# Mutations in a minibinder against a Rhodobacterales HPt domain-containing protein

Target, an HPt domain-containing protein from Rhodobacterales: MIDWDRIKELRDEIGAEDFAEVAEMFVSEVDASIDTLRTSPNMGTLGEDLHFLKGSALNLGFAELSRLCQEGEIAARAGNPETVDIGQVVSTYDASKEQFLNSALVKGAA

Starting minibinder, 90 residues: SLMVIDIFHEKGSNRVEVRIYRKRKGEPWELVKDAYIYNPSGKPYTKEEVEAIAREFENLVRAMGITDYTVSRVQDKDSGDIEILIVARP

Structure prediction before any mutation:
Amino acid sequence: MIDWDRIKELRDEIGAEDFAEVAEMFVSEVDASIDTLRTSPNMGTLGEDLHFLKGSALNLGFAELSRLCQEGEIAARAGNPETVDIGQVVSTYDASKEQFLNSALVKGAA
Amino acid sequence: SLMVIDIFHEKGSNRVEVRIYRKRKGEPWELVKDAYIYNPSGKPYTKEEVEAIAREFENLVRAMGITDYTVSRVQDKDSGDIEILIVARP
Repeated sequence: MIDWDRIKELRDEIGAEDFAEVAEMFVSEVDASIDTLRTSPNMGTLGEDLHFLKGSALNLGFAELSRLCQEGEIAARAGNPETVDIGQVVSTYDASKEQFLNSALVKGAA
Repeated sequence: SLMVIDIFHEKGSNRVEVRIYRKRKGEPWELVKDAYIYNPSGKPYTKEEVEAIAREFENLVRAMGITDYTVSRVQDKDSGDIEILIVARP
């Protein structure tokens, strides 16, 4: 679900206080993108939308979300956006976010 | 205040996406820039070329007079995609 080694490395490199700010930035950005997919997905831009999410997921260490976004991006670009399980993308993010925000690495940054 | 330069390369791509964010105290994060840099050869960027692009942004940060910054790198094992973050403290 989450690449904890990536998160720990980033926190160690930039410091706990700055890590909290940067993590908040990425979470806020992904929240907005996921909300759009949840409420009004656009099949014509789905490939681009998943590409954006993939990069943000990688930065947060959300490894499963990143994999799902890559698979969906490939499918959408191949002309098959309707095969993408958007519900799974959304639910995987919601689970990853909950685990991330409740983690000692994030809570300890406060 | 913080500035983040997020450099993203999708493996096999002839482009790198660069996103620049700024955080001023008491204000929300602001996306200042979102742009693609295309390989003039039309070929996929190599890892070495992506790292060279990141070094050019690092040089830009130093040219702005910012010496307090950190570079963080990750390459996804499954996709081969590269993220490079420059976290700078103006």

The binder lays a β-sheet across the target's helices. The target site includes hydrophobic residues (L10, I14, V22, M25, F26, F52, L58), along with G55 and the polar H51 and N59. It also carries acidic groups such as E13, D18, E29 and E48, and the basic R6, K54 and R77.

All structures and outcomes here are computed, not measured by experiment. Each step is compared with the baseline, the best design up to that point.

## Step 1: E17→D

With E17→D in place, the target is predicted to be engaged better than by the starting design. On binder strand 2, E17 only grazes target H51, whereas aspartate hydrogen-bonds to it. Binder D6 also gains contact with target F26. The charge is unchanged, so the benefit probably comes from the shorter side chain placing its carboxylate better. D17 enters the baseline.

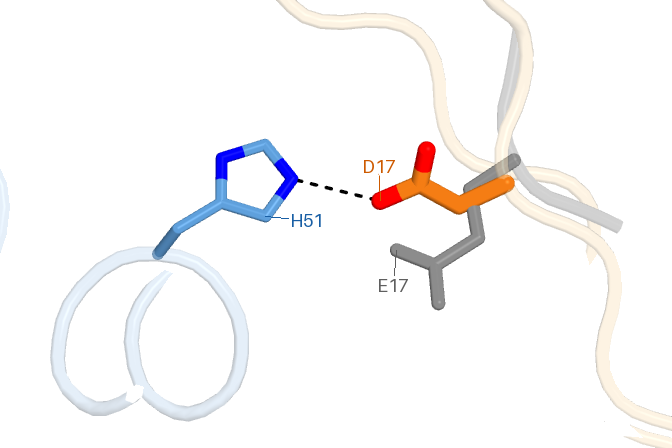
E17→D beside target H51, with the old side chain in gray, the new one in orange and target residues in blue. These views use one predicted model apiece and draw its polar contacts as dashes; a bond that most other predictions lack is treated as absent in the text.

## Step 2: E83→A

If the binder undergoes E83→A, its complex with the target is expected to form more readily. E83, on strand 5, lies against target G55, L58 and N59 and hydrogen-bonds to N59. Alanine keeps only the L58 contact. A plausible reading is that burying a carboxylate here costs more in lost hydration than the hydrogen bond repays. A83 is carried forward.

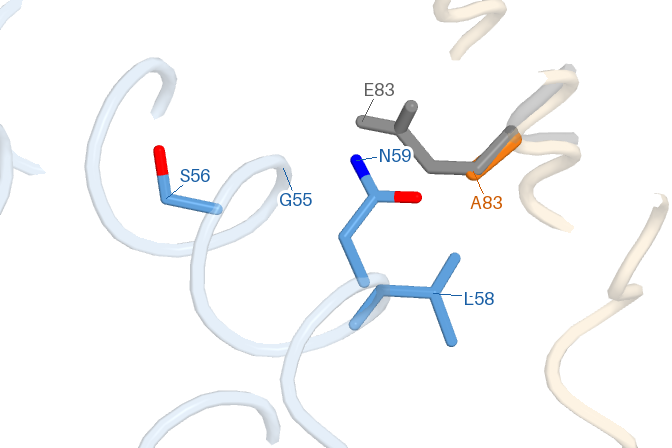
E83→A with target G55, S56, L58 and N59.

## Step 3: K43→R

Here K43→R is examined, and predicted binding is essentially unaffected. Position 43 lies in a binder loop, where neither basic side chain makes lasting contact with the target. The baseline keeps K43.

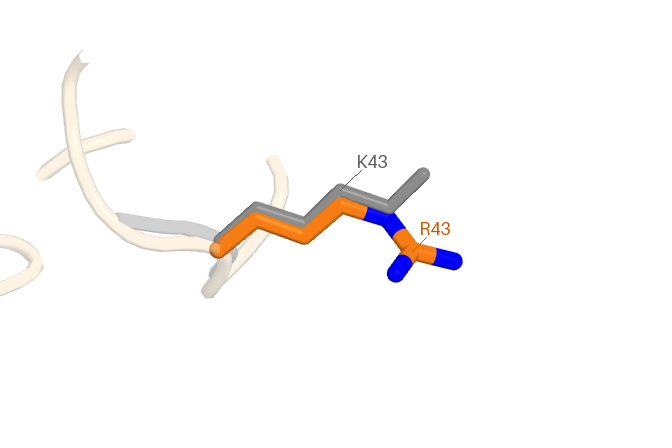
K43→R, with no target residue near enough to show.

## Step 4: L85→K

Carrying L85→K, the binder is predicted to attach far less firmly. L85, on strand 5, rests against target L10, F26 and N59. Lysine keeps these neighbors and hydrogen-bonds to N59, but brings its positive charge near target R6. Elsewhere, binder F8 gains contact with target L58, and binder L2 loses target D18. Repulsion and a charge in largely hydrophobic surroundings likely outweigh the new bond. L85 stays.

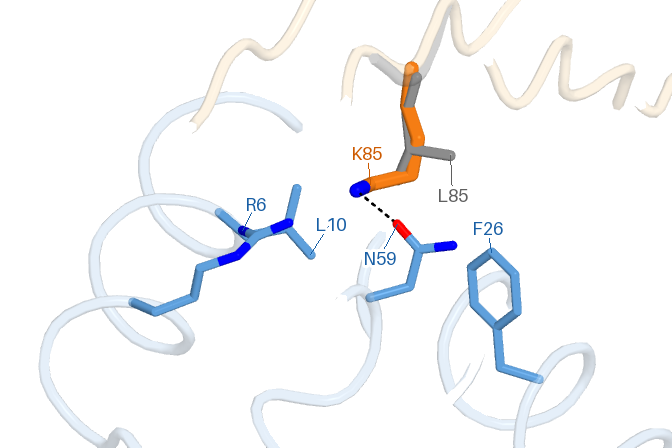
L85→K among target R6, L10, F26 and N59.

## Step 5: S79→T

Modelling S79→T suggests about the same binding to the target. The loop serine just brushes target Q70, and threonine, with its extra methyl group, settles against it. That added contact appears to be worth little, and the baseline keeps S79.

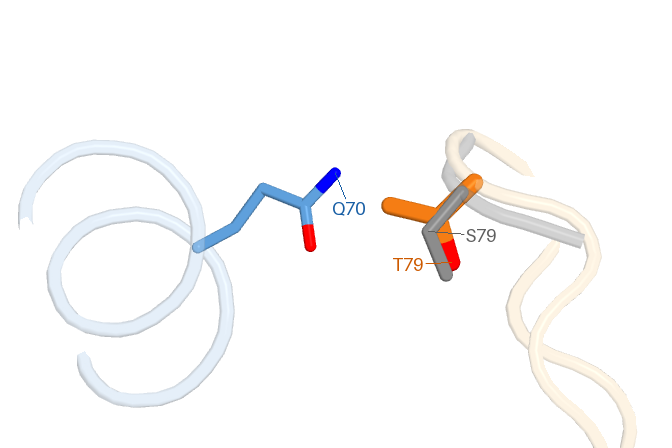
S79→T next to target Q70.

## Step 6: V87→I

Next to the baseline, the V87→I variant is predicted to bind about equally well. Either side chain reaches from strand 5 to target I14 and V22, while binder L85 loses its contact with target L10 in the variant. The patch seems to accept a larger branched residue without rewarding it. V87 stays.

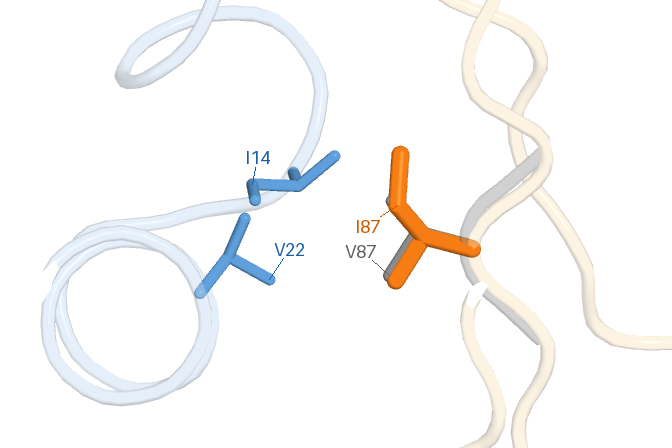
V87→I with target I14 and V22.

## Step 7: S72→D

With S72→D in place, computed binding is better than the baseline's. S72, on strand 4, hydrogen-bonds to target R6 and E13. Aspartate forms a salt bridge with R6 and lies against target L10 and E13. The charge pair apparently outweighs both the nearby negative charge of E13 and the loss of contact between binder L85 and target L10. D72 joins D17 and A83 in the baseline.

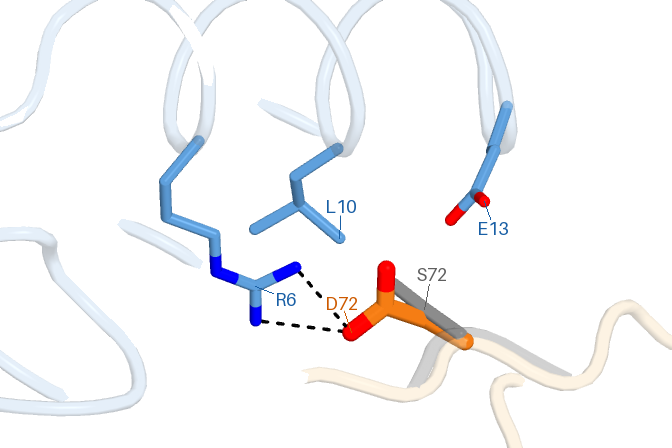
S72→D with target R6, L10 and E13.

## Step 8: K43→R

If the updated baseline undergoes K43→R, the complex is expected to form about as readily. As in step 3, neither lysine nor arginine holds on to the target from this loop. The mutation is not kept.

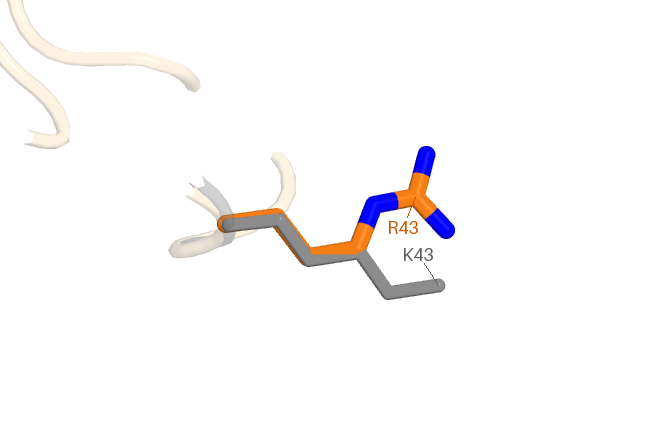
K43→R, with no target residue within drawing range.

## Step 9: Y36→V

Here Y36→V is examined, and modelled binding is largely unchanged. Y36, on strand 3, hydrogen-bonds to target E48, while valine has no persistent target contact. The bond seems dispensable, perhaps because water can satisfy the same groups. The baseline retains Y36.

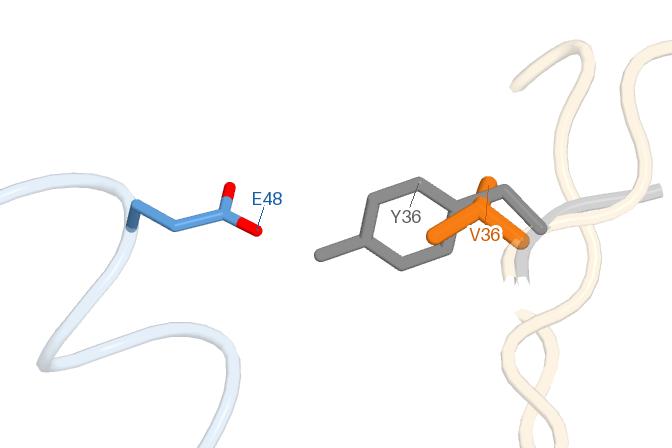
Y36→V and target E48.

## Step 10: E10→Q

Carrying E10→Q, the binder is predicted to attach with similar firmness. Loop residue E10 touches target H51 and forms salt bridges with K54 and R77, but also sits near the target's acidic E73. Glutamine stays against H51 and hydrogen-bonds to it and to K54. These bonds and the relief of repulsion may offset the lost salt bridges. E10 stays.

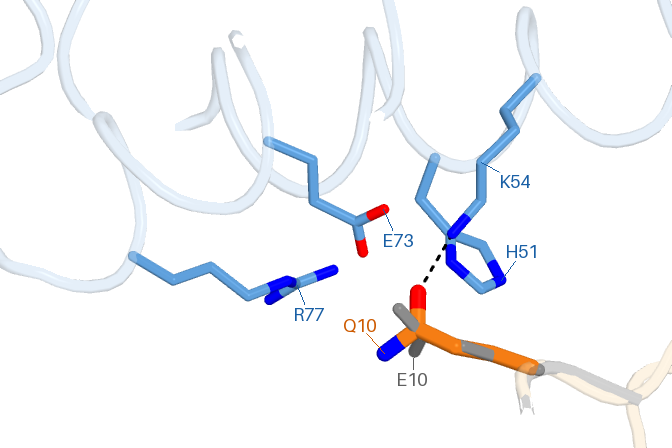
E10→Q with target H51, K54, E73 and R77.

## Step 11: V87→G

Modelling V87→G suggests poorer binding. Glycine gives up valine's contacts with target I14 and V22. Binder T70 also loses target E13, and binder R89 loses its hydrogen bond to the I14 backbone. Together with step 6, this points to a need for a hydrophobic side chain here, although glycine may also loosen the strand. V87 is retained.

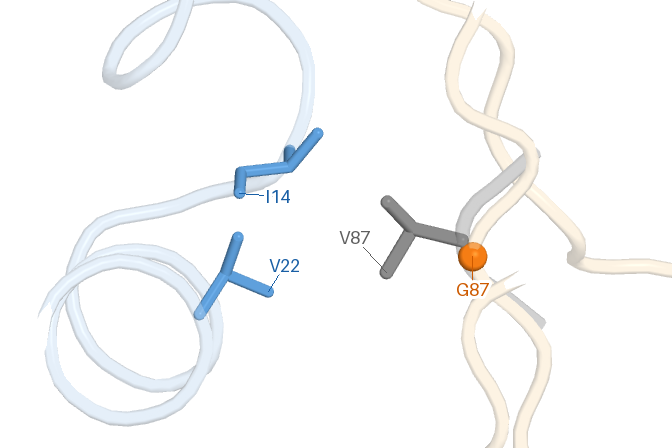
V87→G with target I14 and V22.

## Step 12: D17→A

Next to the baseline, the D17→A variant is predicted to bind worse. Alanine drops the hydrogen bond to target H51, and its neighbors rearrange. Binder R19 loses its salt bridge with target E29, binder R15 comes near the like-charged target R77, and binder Y36 meets H51. Since aspartate outranks both glutamate and alanine, the position seems to favor an acceptor of just this reach, which may also help orient the nearby arginines. D17 stays.

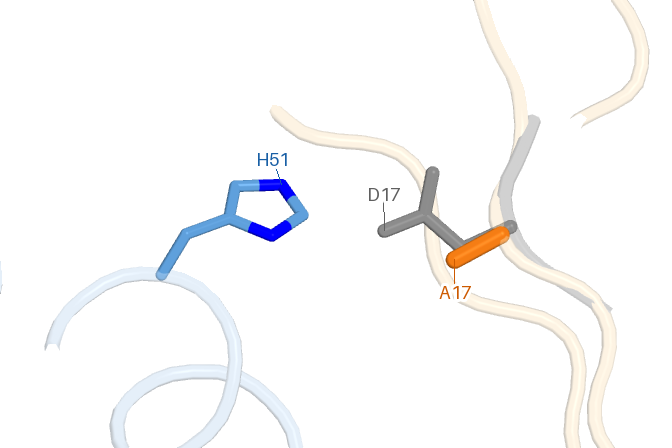
D17→A beside target H51.

## Step 13: R19→Y

With R19→Y in place, the target is predicted to be engaged about as well as by the baseline. R19, on strand 2, forms a salt bridge with target E29 and leans on F52. Tyrosine keeps only the F52 contact. Either the bridge contributes little or the aromatic ring makes up for it. The baseline keeps R19.

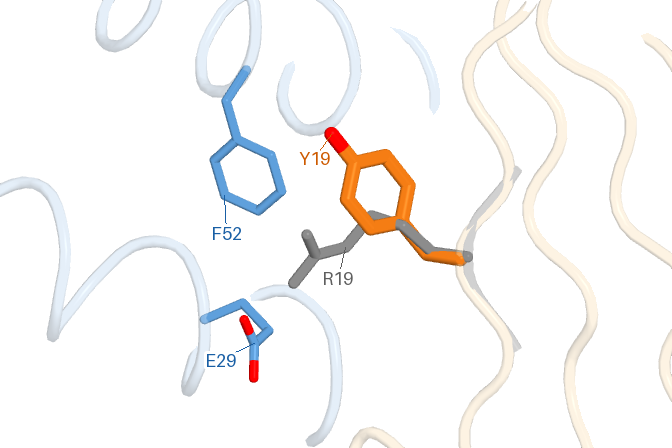
R19→Y with target E29 and F52.

## Step 14: A83→W

If the binder undergoes A83→W, the complex is expected to form far less readily. Tryptophan keeps alanine's contact with target L58 and adds G55, but binder D6, F8 and L85 lose their packing against target F26, G55 and N59, respectively. The bulky ring probably props the sheet away from the helices. Alanine also outranks glutamate, consistent with a tight space that suits a small, uncharged residue. A83 stays.

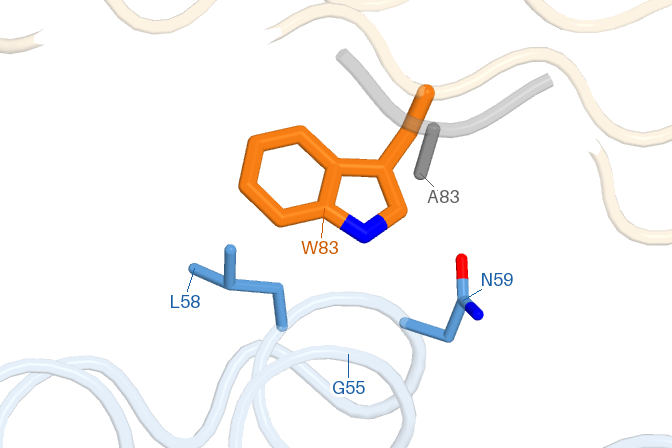
A83→W with target G55, L58 and N59.

## Step 15: D72→N

Here D72→N is examined, and predicted binding is diminished. Asparagine still touches target L10, but trades the salt bridge with R6 for hydrogen bonds to R6 and E13, the partners serine had. Because asparagine and aspartate are nearly the same shape, the comparison suggests that charge accounts for aspartate's advantage. D72 is retained.

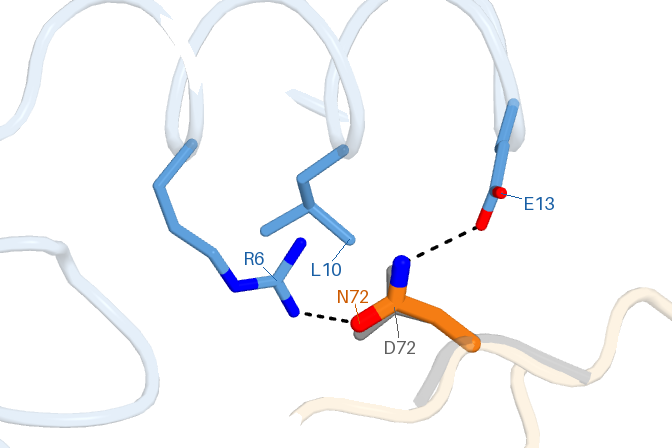
D72→N with target R6, L10 and E13.

## Step 16: F8→Q

Carrying F8→Q, the binder is predicted to attach less firmly. F8, on strand 1, covers target H51, K54 and G55. Glutamine touches only G55, hydrogen-bonding to its backbone. Binder R15 also loses a salt bridge with target E48, while binder D76 and V87 part from target L58 and V22, respectively. A broad ring likely covers the helix surface at this glycine better than a flexible polar chain can. F8 stays.

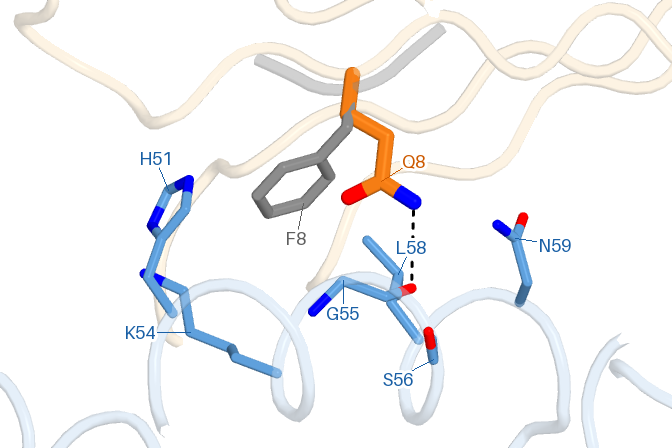
F8→Q with target H51, K54, G55, S56, L58 and N59.

## E17→D + E83→A + S72→D

The best design overall carries E17→D + E83→A + S72→D. It is predicted to bind far better than the starting design, and its interface is modelled with confidence.

Final sequence: SLMVIDIFHEKGSNRVDVRIYRKRKGEPWELVKDAYIYNPSGKPYTKEEVEAIAREFENLVRAMGITDYTVDRVQDKDSGDIAILIVARP

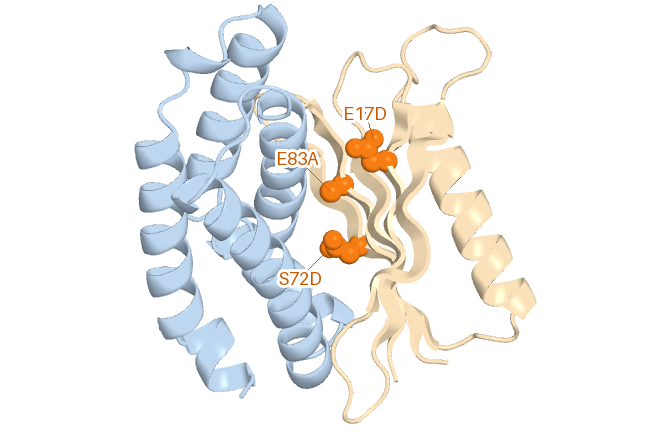
The final complex, with the target in pale blue, the binder in pale orange and the side chains that differ from the start as orange spheres.

## What this target wants from a binder

The predictions favor a close-fitting, nonpolar center on the binder's sheet. That means an aromatic ring at position 8 over target H51, K54 and G55, a small alanine at 83 against L58, leucine at 85 against F26, and valine or isoleucine at 87 against I14 and V22. Around this center they favor short acidic side chains, with aspartate at 17 hydrogen-bonding to target H51 and aspartate at 72 pairing with target R6.

Binder positions 10, 19, 36, 43 and 79 each tolerate the one substitution tried. The models disfavor glutamate or a bulky ring at 83, a positive charge at 85, glycine at 87, glutamine at 8, and the neutral residues tried at 17 and 72. An added hydrogen bond is a poor guide by itself: at 8, 83 and 85, predicted binding is better with a well-fitting nonpolar residue than with the polar one that makes the bond.